# Changing an antibody against FlhC, residue by residue

Target, the flagellar transcriptional regulator FlhC from a Gammaproteobacteria bacterium (possibly one domain of it): MNLEETAVLLLLRSQHLDVGTIMDLLDLGDREFREMTTRNSQIHELLEARRQGTLPAIEVEPKQCLACSEWFMPYASERYCSDPCKVAGNIQNV

Starting antibody Fv: VH: EVQLVESGGGLVQPGGSLRLSCAASGFTFSDYWMNWVRQAPGKGLEWVANINKNGALKYYVDSVRGRFTISRDNAKNSLYLQMNSLRAEDTAVYYCARDRRKQRFFPGSSFDYWGQGTLVTVSS VL: DIQMTQSPSTLSASVGDRVTITCRASQSIDNLLAWYQQKPRKAPKLLIYKASRLQSGVPSRFSGSGSGTEFTLTISSLQPDDFATYYCQQSQSLPATFGGGTKVEIK

The predicted pose of the binder on its target:
């Protein structure tokens, strides 16, 4: 399983990201995504669960950085994607 | 329509300084990472620097690190390159270029819009 | 740094010819390769990204293929407008690096 497929599997478990947003985050086109779904049954299963509303909840969801709006995977309660963005956000929160 | 317009190029002596500007229009400037790419006369393309959407993250090619500073002012839709301690090998046309992607969650950069460039000549 | 080697450096072809340009990376870049066209005294224009994805507004006679370390740009039927220099560019890692260019001359 390649890095793109691994990232798709991770993001498809989000309760809040739609498939279109996931494809944009990973720079995937419709044909490329369809091919992934065909060759990886785990991707197909997650898409089916999303369609049927049976997707299990996950503890950590992707978030948008409060400073730069980049999507990232937070560690614990992080709200900034990087230390420079955290510094920039703290300066503006005076 | 997307437009990028560079300015500030010119003739400067070695050791001198120059500040390049790039005025952006036709898109939401603050949604994009921005780049400087240069091309020496008769030569190929060389990536110089990039900057993230809010200006907090900056990266440089080794040959300019410590001498050049990329910056942006999102309120003015403008990108800048401060060039200090200029050398003859910095002589090039400098292009402002937009990263095609609004998100950098996954690697892969390509530059979908470019300005027409501004010439910097470093010569005694 | 990842070095990008383009070949040939210069290519002469007639209108209607099938033209193939090659780009090789010094290490795997997966599919993170872009192709640009540049005409004299003009800025580069993005043709292809992710090795094979056609940029909007680019004619379908342009196509890209390859992955890993070997990539090709193909022009299926060369047109007078295709006289230009072509560059490949990797974005697997910083610094982004370009090939040395291929000048396509139309006879």
């Amino acid at each position: 399983m390649n890095l793109e497929e691994t990232a798709v599997l991770l993001l498809l478990r989000s309760q809040h990201l739609d498939v279109g947003t996931i494809m944009d985050l990973l720079d995937l086109g419709d044909r490329e995504f369809r091919e992934m779904t065909t060759r990886n049954s785990q991707i197909h299963e997650l898409l089916e669960a999303r369609r049927q509303g049976t997707l299990p909840a996950i503890e950590v969801e992707p978030k948008q950085c409060l400073a730069c709006s980049e999507w990232f995977m937070p560690y614990a309660s992080e709200r900034y994607c990087s230390d420079p963005c955290k510094v920039a956000g703290n300066i503006q929160n005076v | 329509e997307v437009q990028l317009v560079e300015s500030g190029g010119g003739l400067v002596q070695p050791g001198g300084s120059l500040r390049l500007s790039c005025a952006a229009s036709g898109f939401t400037f603050s949604d994009y990472w921005m780049n400087w790419v240069r091309q020496a006369p008769g030569k190929g393309l060389e990536w110089v620097a990039n900057i993230n959407k809010n200006g907090a993250l900056k990266y440089y090619v080794d040959s300019v690190r410590g001498r050049f500073t990329i910056s942006r002012d999102n309120a003015k839709n403008s990108l800048y390159l401060q060039m200090n301690s200029l050398r003859a090998e910095d002589t090039a046309v400098y292009y402002c270029a937009r990263d095609r992607r609004k998100q950098r969650f996954f690697p892969g950069s390509s530059f979908d819009y470019w300005g027409q460039g501004t010439l910097v000549t470093v010569s005694s | 740094d990842i070095q990008m080697t383009q070949s040939p450096s210069t290519l002469s072809a007639s209108v209607g010819d099938r033209v193939t340009i090659t780009c090789r990376a010094s290490q795997s870049i997966d599919n993170l390769l872009a192709w640009y066209q540049q005409k004299p005294r003009k800025a580069p224009k993005l043709l292809i990204y992710k090795a094979s994805r056609l940029q909007s507004g680019v004619p379908s006679r342009f196509s890209g293929s390859g992955s890993g370390t070997e990539f090709t740009l193909t022009i299926s039927s060369l047109q007078p407008d295709d006289f230009a220099t072509y560059y490949c560019q990797q974005s697997q890692s910083l610094p982004a690096t370009f090939g040395g260019g291929t000048k396509v001359e139309i006879k």

Residues are numbered sequentially along each chain. All structures and binding effects here were predicted, not measured, and may be mistaken.

The target site combined hydrophobic residues, including Leu3, Leu25, Leu26, Trp71 and Phe72, with the acids Glu4, Asp27, Glu32 and Glu70. The antibody's CDR-H3 loop covered the hydrophobic surface, lysines and arginines from both chains met the acids, and CDR-H2 lay against target Cys68, Pro84 and Cys85. Each variant was made from and compared with the reference, the best design so far.

## 1. Heavy-chain Gln103→Met and Ser109→Tyr

Given heavy-chain Gln103→Met and Ser109→Tyr, the variant was expected to fall far short of the reference in binding. In CDR-H3, Gln103 had rested against target Leu25, while Ser109 had no consistent contact. The variant could not be placed reliably on the target, so contacts could not explain the loss or assign it to either change.

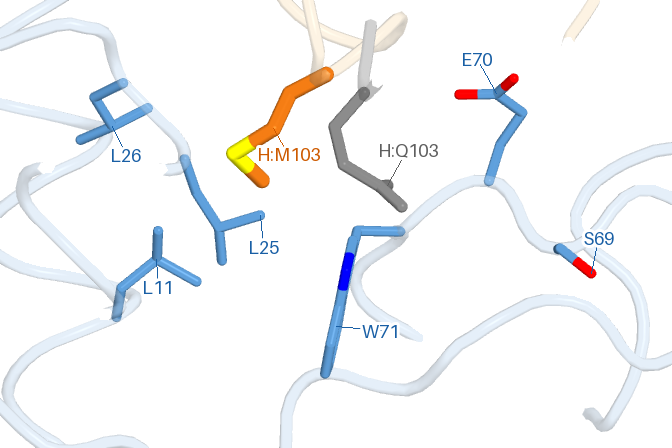
Heavy-chain Gln103→Met near target Leu25 and Trp71, with the old side chain gray, the new one orange and target residues blue. The close-ups each come from a single predicted structure, whose polar contacts are dashed; the text follows the consensus of the predictions, so the two can differ.

## 2. Heavy-chain Asn54→Val and Gln103→Lys

Introducing heavy-chain Asn54→Val and Gln103→Lys greatly decreased predicted affinity. Asn54, in CDR-H2, had lain against target Cys68, and Gln103 against target Leu25. Again no dependable model of the complex emerged, leaving the role of each change unclear.

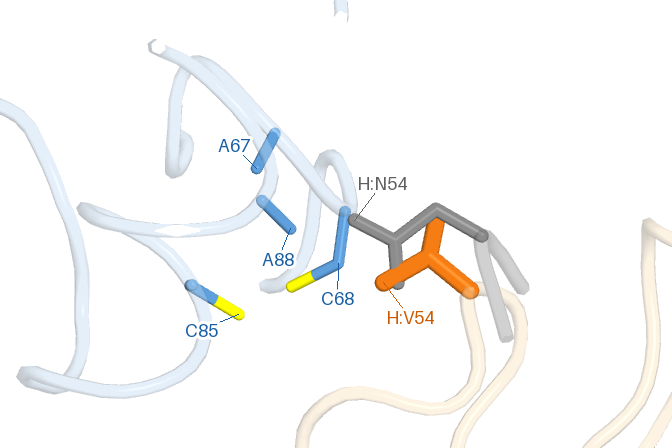
Heavy-chain Asn54→Val near target Ala67, Cys68 and Cys85.

## 3. Heavy-chain Phe106→Arg

Predicted binding after heavy-chain Phe106→Arg was weaker. This CDR-H3 ring had nestled against target Leu3, Glu4 and Leu26, whereas arginine kept only Leu3. The salt bridge from heavy-chain Lys53 to target Glu70 also disappeared. A flexible, charged side chain probably covered the leucines less well, and it gained no salt bridge to Glu4 in return.

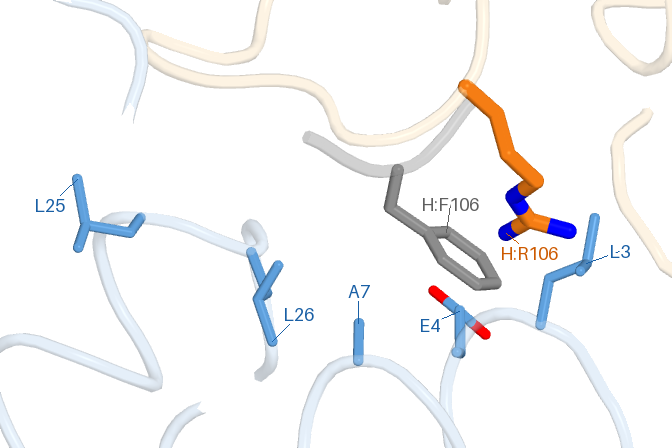
Heavy-chain Phe106→Arg beside target Leu3, Glu4 and Leu26.

## 4. Heavy-chain Gln103→Lys

Given heavy-chain Gln103→Lys alone, the variant was expected to fall short of the reference in binding. Glutamine had leaned on target Leu25, but lysine only grazed it and Asp24, and heavy-chain Lys53 lost its salt bridge to target Glu70. A nearby acid was apparently not enough to make a positive charge useful. The drop was smaller than in variant 2, suggesting that heavy-chain Val54 had added to the harm there.

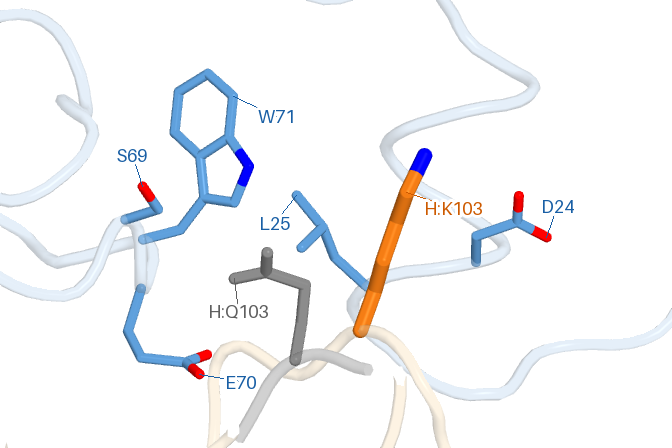
Heavy-chain Gln103→Lys near target Asp24, Leu25 and Trp71.

## 5. Heavy-chain Leu57→Ile

Introducing heavy-chain Leu57→Ile left predicted affinity about unchanged. At this CDR-H2 position, both isomers sat against target Pro84, which seemed to accept either hydrophobic shape. Leucine stayed in the reference.

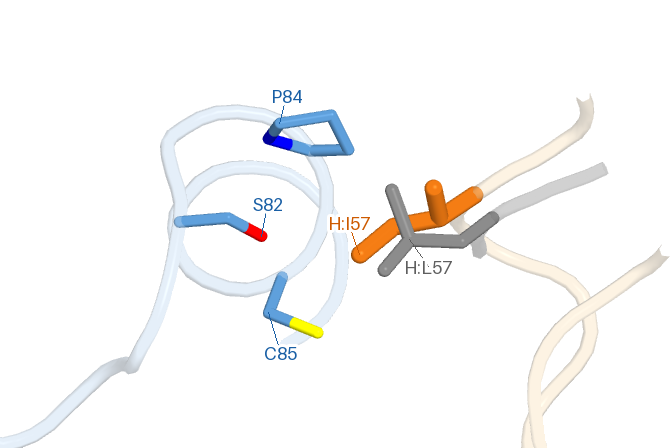
Heavy-chain Leu57→Ile beside target Ser82, Pro84 and Cys85.

## 6. Heavy-chain Asn52→Ile and Ala56→Ser

Computed binding after heavy-chain Asn52→Ile and Ala56→Ser was about the same. Within CDR-H2, Ile52 settled against target Cys68, which asparagine had only brushed, while Ser56 loosened alanine's contact with target Cys85. Elsewhere, heavy-chain Lys102 gained a salt bridge to target Asp24, and heavy-chain Arg104 lost its backbone hydrogen bond to target Glu70. Gains and losses may have cancelled, and neither change was kept.

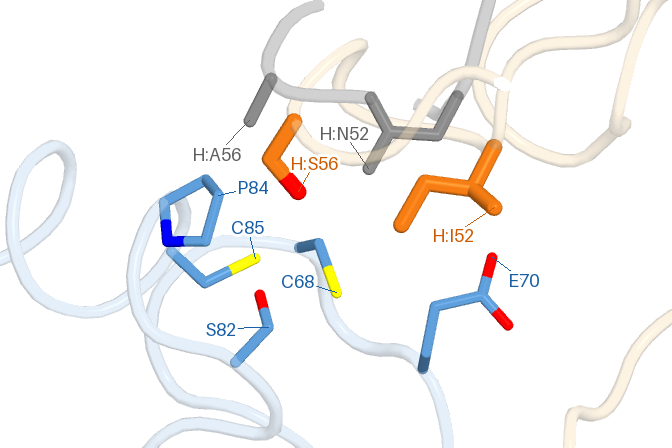
Heavy-chain Asn52→Ile and Ala56→Ser near target Cys68, Pro84 and Cys85.

## 7. Heavy-chain Phe106→Tyr

Given heavy-chain Phe106→Tyr, the variant was expected to roughly equal the reference in binding. Tyrosine preserved the contacts with target Leu3, Glu4 and Leu26. Set beside the arginine result, this suggested that the aromatic ring mattered and an added hydroxyl offered little. The starting design remained the reference.

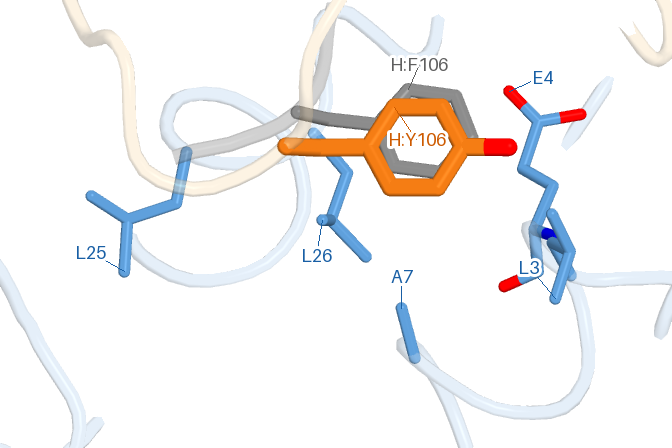
Heavy-chain Phe106→Tyr beside target Leu3, Glu4 and Leu26.

## 8. Heavy-chain Gln103→Trp

Introducing heavy-chain Gln103→Trp increased predicted affinity. Tryptophan retained glutamine's contact with target Leu25 and also reached target Trp71, so its broad ring plausibly buried more hydrophobic surface. Among other rearrangements, light-chain Arg53 gained a salt bridge to target Glu4. This variant became the reference.

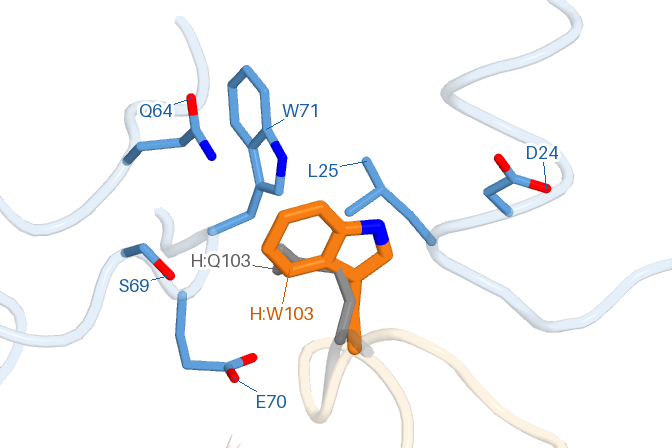
Heavy-chain Gln103→Trp among target Asp24, Leu25, Glu70 and Trp71.

## 9. Heavy-chain Ala56→Ile and light-chain Gln92→Leu

Modelled binding after heavy-chain Ala56→Ile and light-chain Gln92→Leu was stronger. In the reference, Ala56 had touched target Cys68; the larger isoleucine spread across target Ala67, Pro84 and Cys85, and heavy-chain Leu57 joined it on the latter two. Light-chain position 92, in CDR-L3, had no lasting target contact before or after. Better hydrophobic coverage by CDR-H2 was a plausible cause, but neither change was tested alone. Both were carried forward.

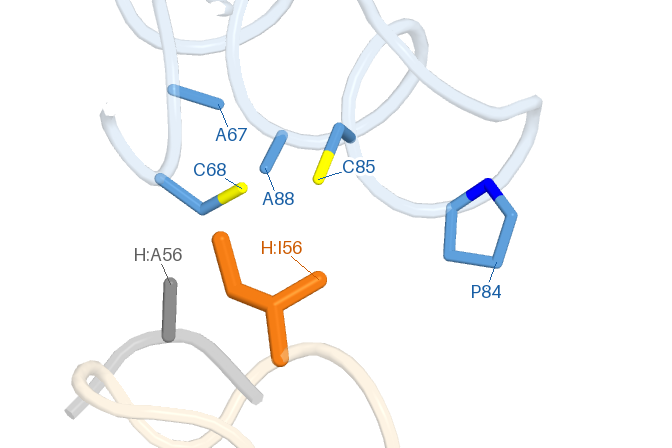
Heavy-chain Ala56→Ile near target Ala67, Pro84 and Cys85.

## 10. Heavy-chain Trp103→Gln

Given the reversal heavy-chain Trp103→Gln, the variant was expected to bind about as well as the reference. Glutamine held on to target Asp24 and Leu25 but gave up Glu70 and Trp71, while heavy-chain Trp33 gained contact with target Glu70. Tryptophan's advantage thus seemed to depend on the surrounding sequence, for reasons the contacts did not settle. The reference kept Trp103.

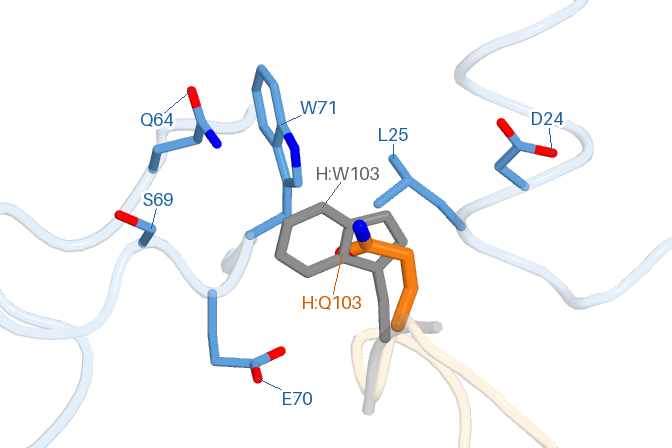
Heavy-chain Trp103→Gln among target Asp24, Leu25, Glu70 and Trp71.

## 11. Heavy-chain Arg101→Trp and light-chain Asn31→Tyr

Introducing heavy-chain Arg101→Trp and light-chain Asn31→Tyr sharply decreased predicted affinity. In CDR-H3, Trp101 still lay against target Asp27, but without arginine's complementary charge. In CDR-L1, Tyr31 met target Asn2, whereas asparagine had skimmed target Glu4. Heavy-chain Phe105 also traded target Trp71 and Phe72 for Ala7 and Leu26. Lost charge or added bulk could have been responsible, and the pairing left that open.

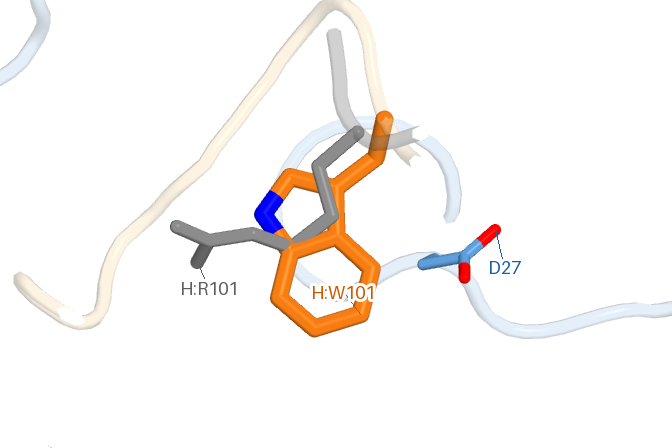
Heavy-chain Arg101→Trp beside target Asp27.

## 12. Heavy-chain Arg104→Lys

Predicted binding after heavy-chain Arg104→Lys was essentially the same. This CDR-H3 residue hydrogen-bonded to target Glu70 through its backbone, which probably explained why a similar side chain was tolerated. Lysine kept that bond and also rested against Glu70, but it was not adopted.

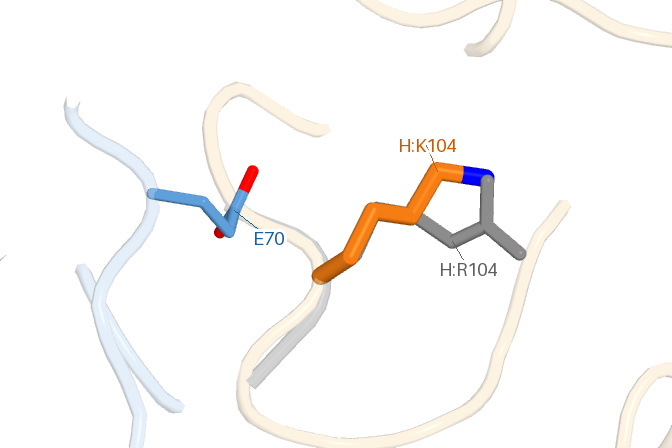
Heavy-chain Arg104→Lys beside target Glu70.

## 13. Light-chain Asp30→Leu

Given light-chain Asp30→Leu, the variant was expected to bind less well than the reference. The CDR-L1 aspartate had fitted against target Asn2 and Leu3 and hydrogen-bonded to the Leu3 backbone. Leucine, whose side chain cannot form that bond, made only glancing contact with Leu3. The useful partner here was probably the target's polar backbone, despite the hydrophobic side chain attached to it.

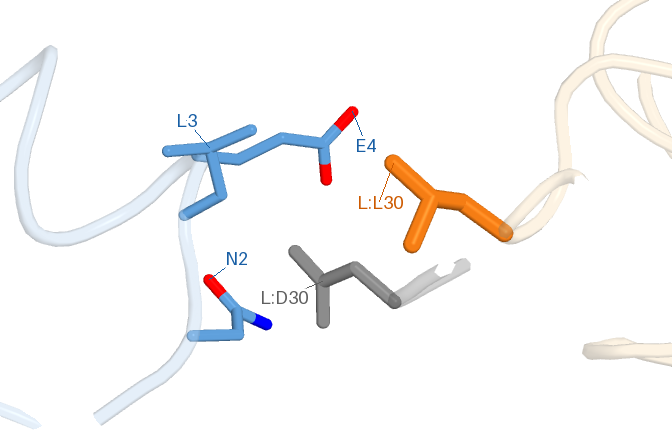
Light-chain Asp30→Leu near target Asn2, Leu3 and Glu4.

## 14. Light-chain Leu32→Met

Introducing light-chain Leu32→Met increased computed affinity. The CDR-L1 leucine had no consistent target contact, and methionine only just reached target Leu3, too little to explain the gain. The effect may have been indirect: heavy-chain Trp103 now reached target Leu11 and Leu26, and heavy-chain Lys102 met target Leu25, although some other contacts were lost. This variant became the reference.

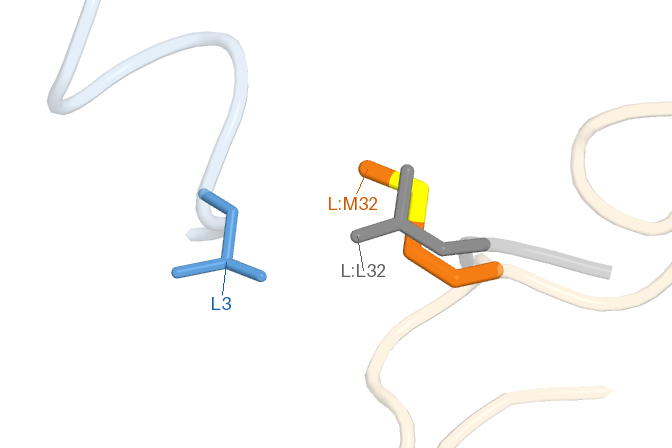
Light-chain Leu32→Met near target Leu3.

## 15. Heavy-chain Asn54→Val

Modelled binding after heavy-chain Asn54→Val was about the same. Asparagine had lightly touched target Ala67 and Cys68, and valine sat more firmly on Cys68 without evident benefit. Although part of the large loss in variant 2, the change was tolerated alone in this later background. It was not kept.

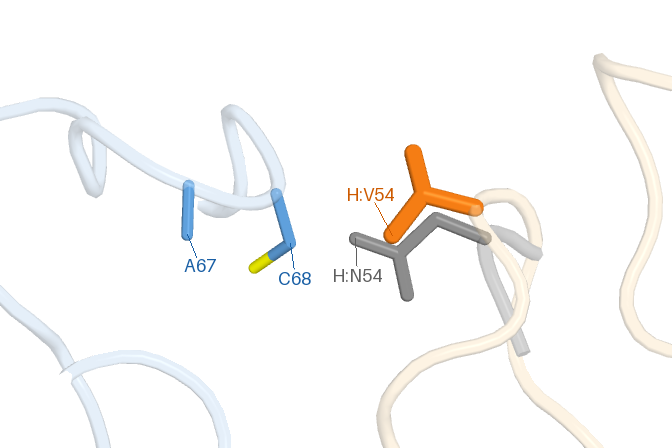
Heavy-chain Asn54→Val beside target Ala67 and Cys68.

## 16. Heavy-chain Trp103→Phe

Given heavy-chain Trp103→Phe, the variant was expected to fall short of the reference in binding. Tryptophan had contacted target Leu11, Leu25, Leu26 and Trp71 and hydrogen-bonded to the Trp71 backbone. Phenylalanine touched target Asp24, Leu25 and Trp71, losing the other leucines and the bond. In this background, tryptophan's reach and ring NH probably supplied something that aromatic character alone could not.

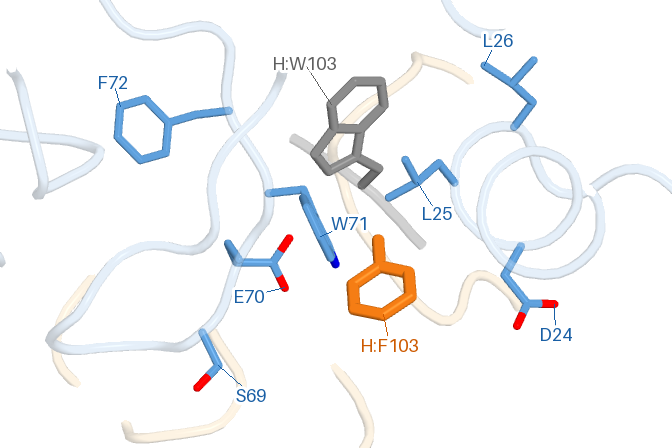
Heavy-chain Trp103→Phe among target Asp24, Leu25, Leu26 and Trp71.

## 17. Heavy-chain Trp103→Gln and Phe106→Arg

Introducing heavy-chain Trp103→Gln and Phe106→Arg decreased predicted affinity. The antibody shifted on the target. Gln103 hydrogen-bonded to target Asp24 and Trp71 and stayed against Leu25, but lost Leu11 and Leu26. Arg106 merely skimmed target Leu3, Glu4, Ala7 and Leu26, which phenylalanine had covered. Poorer hydrophobic coverage was a likely cause, consistent with variant 3, though each change's share was unknown.

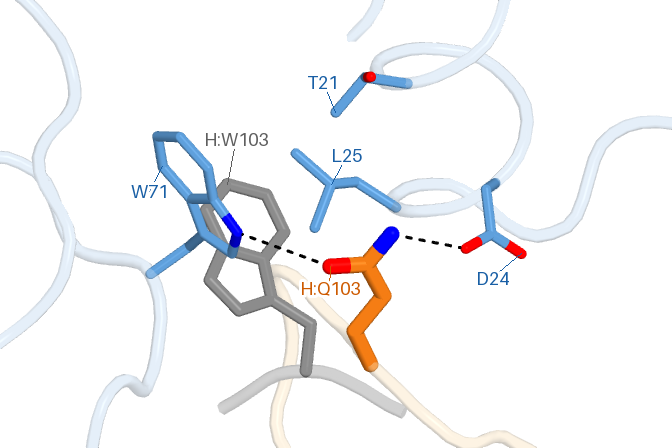
Heavy-chain Trp103→Gln near target Asp24, Leu25 and Trp71, with the old binder laid onto the new pose.

## The resulting design

The best design overall was variant 14: VH: EVQLVESGGGLVQPGGSLRLSCAASGFTFSDYWMNWVRQAPGKGLEWVANINKNGILKYYVDSVRGRFTISRDNAKNSLYLQMNSLRAEDTAVYYCARDRRKWRFFPGSSFDYWGQGTLVTVSS VL: DIQMTQSPSTLSASVGDRVTITCRASQSIDNMLAWYQQKPRKAPKLLIYKASRLQSGVPSRFSGSGSGTEFTLTISSLQPDDFATYYCQQSLSLPATFGGGTKVEIK

It carried heavy-chain Ala56→Ile and Gln103→Trp with light-chain Leu32→Met and Gln92→Leu, and was predicted to bind far better than the starting design.

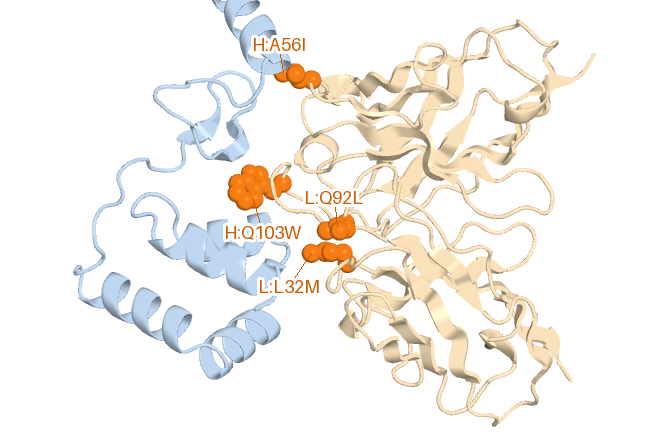
The whole final complex, with the target pale blue, the binder pale orange and side chains that differ from the start as orange spheres.

## What this target wants from a binder

The predictions favored an aromatic CDR-H3 over the target's hydrophobic surface. Heavy-chain position 106 suited phenylalanine or tyrosine against target Leu3 and Leu26. Heavy-chain 103 suited tryptophan against target Leu25 and Trp71, although glutamine matched it in one background. Heavy-chain Phe105 met target Phe72 but was never varied.

Beside this core, the favored design placed aliphatic side chains at heavy-chain 56 and 57 against target Pro84 and Cys85, a hydrogen-bond acceptor at light-chain 30, and methionine at light-chain 32. Basic residues paired with the acids: heavy-chain Lys53 with target Glu70, heavy-chain Arg100 with target Asp27, and light-chain Lys50 and Arg53 with target Glu4. These salt bridges were not tested directly.

The predictions argued against lysine or phenylalanine at heavy-chain 103, arginine at heavy-chain 106 and leucine at light-chain 30. They most strongly disfavored three pairs: heavy-chain Met103 with Tyr109, heavy-chain Val54 with Lys103, and heavy-chain Trp101 with light-chain Tyr31.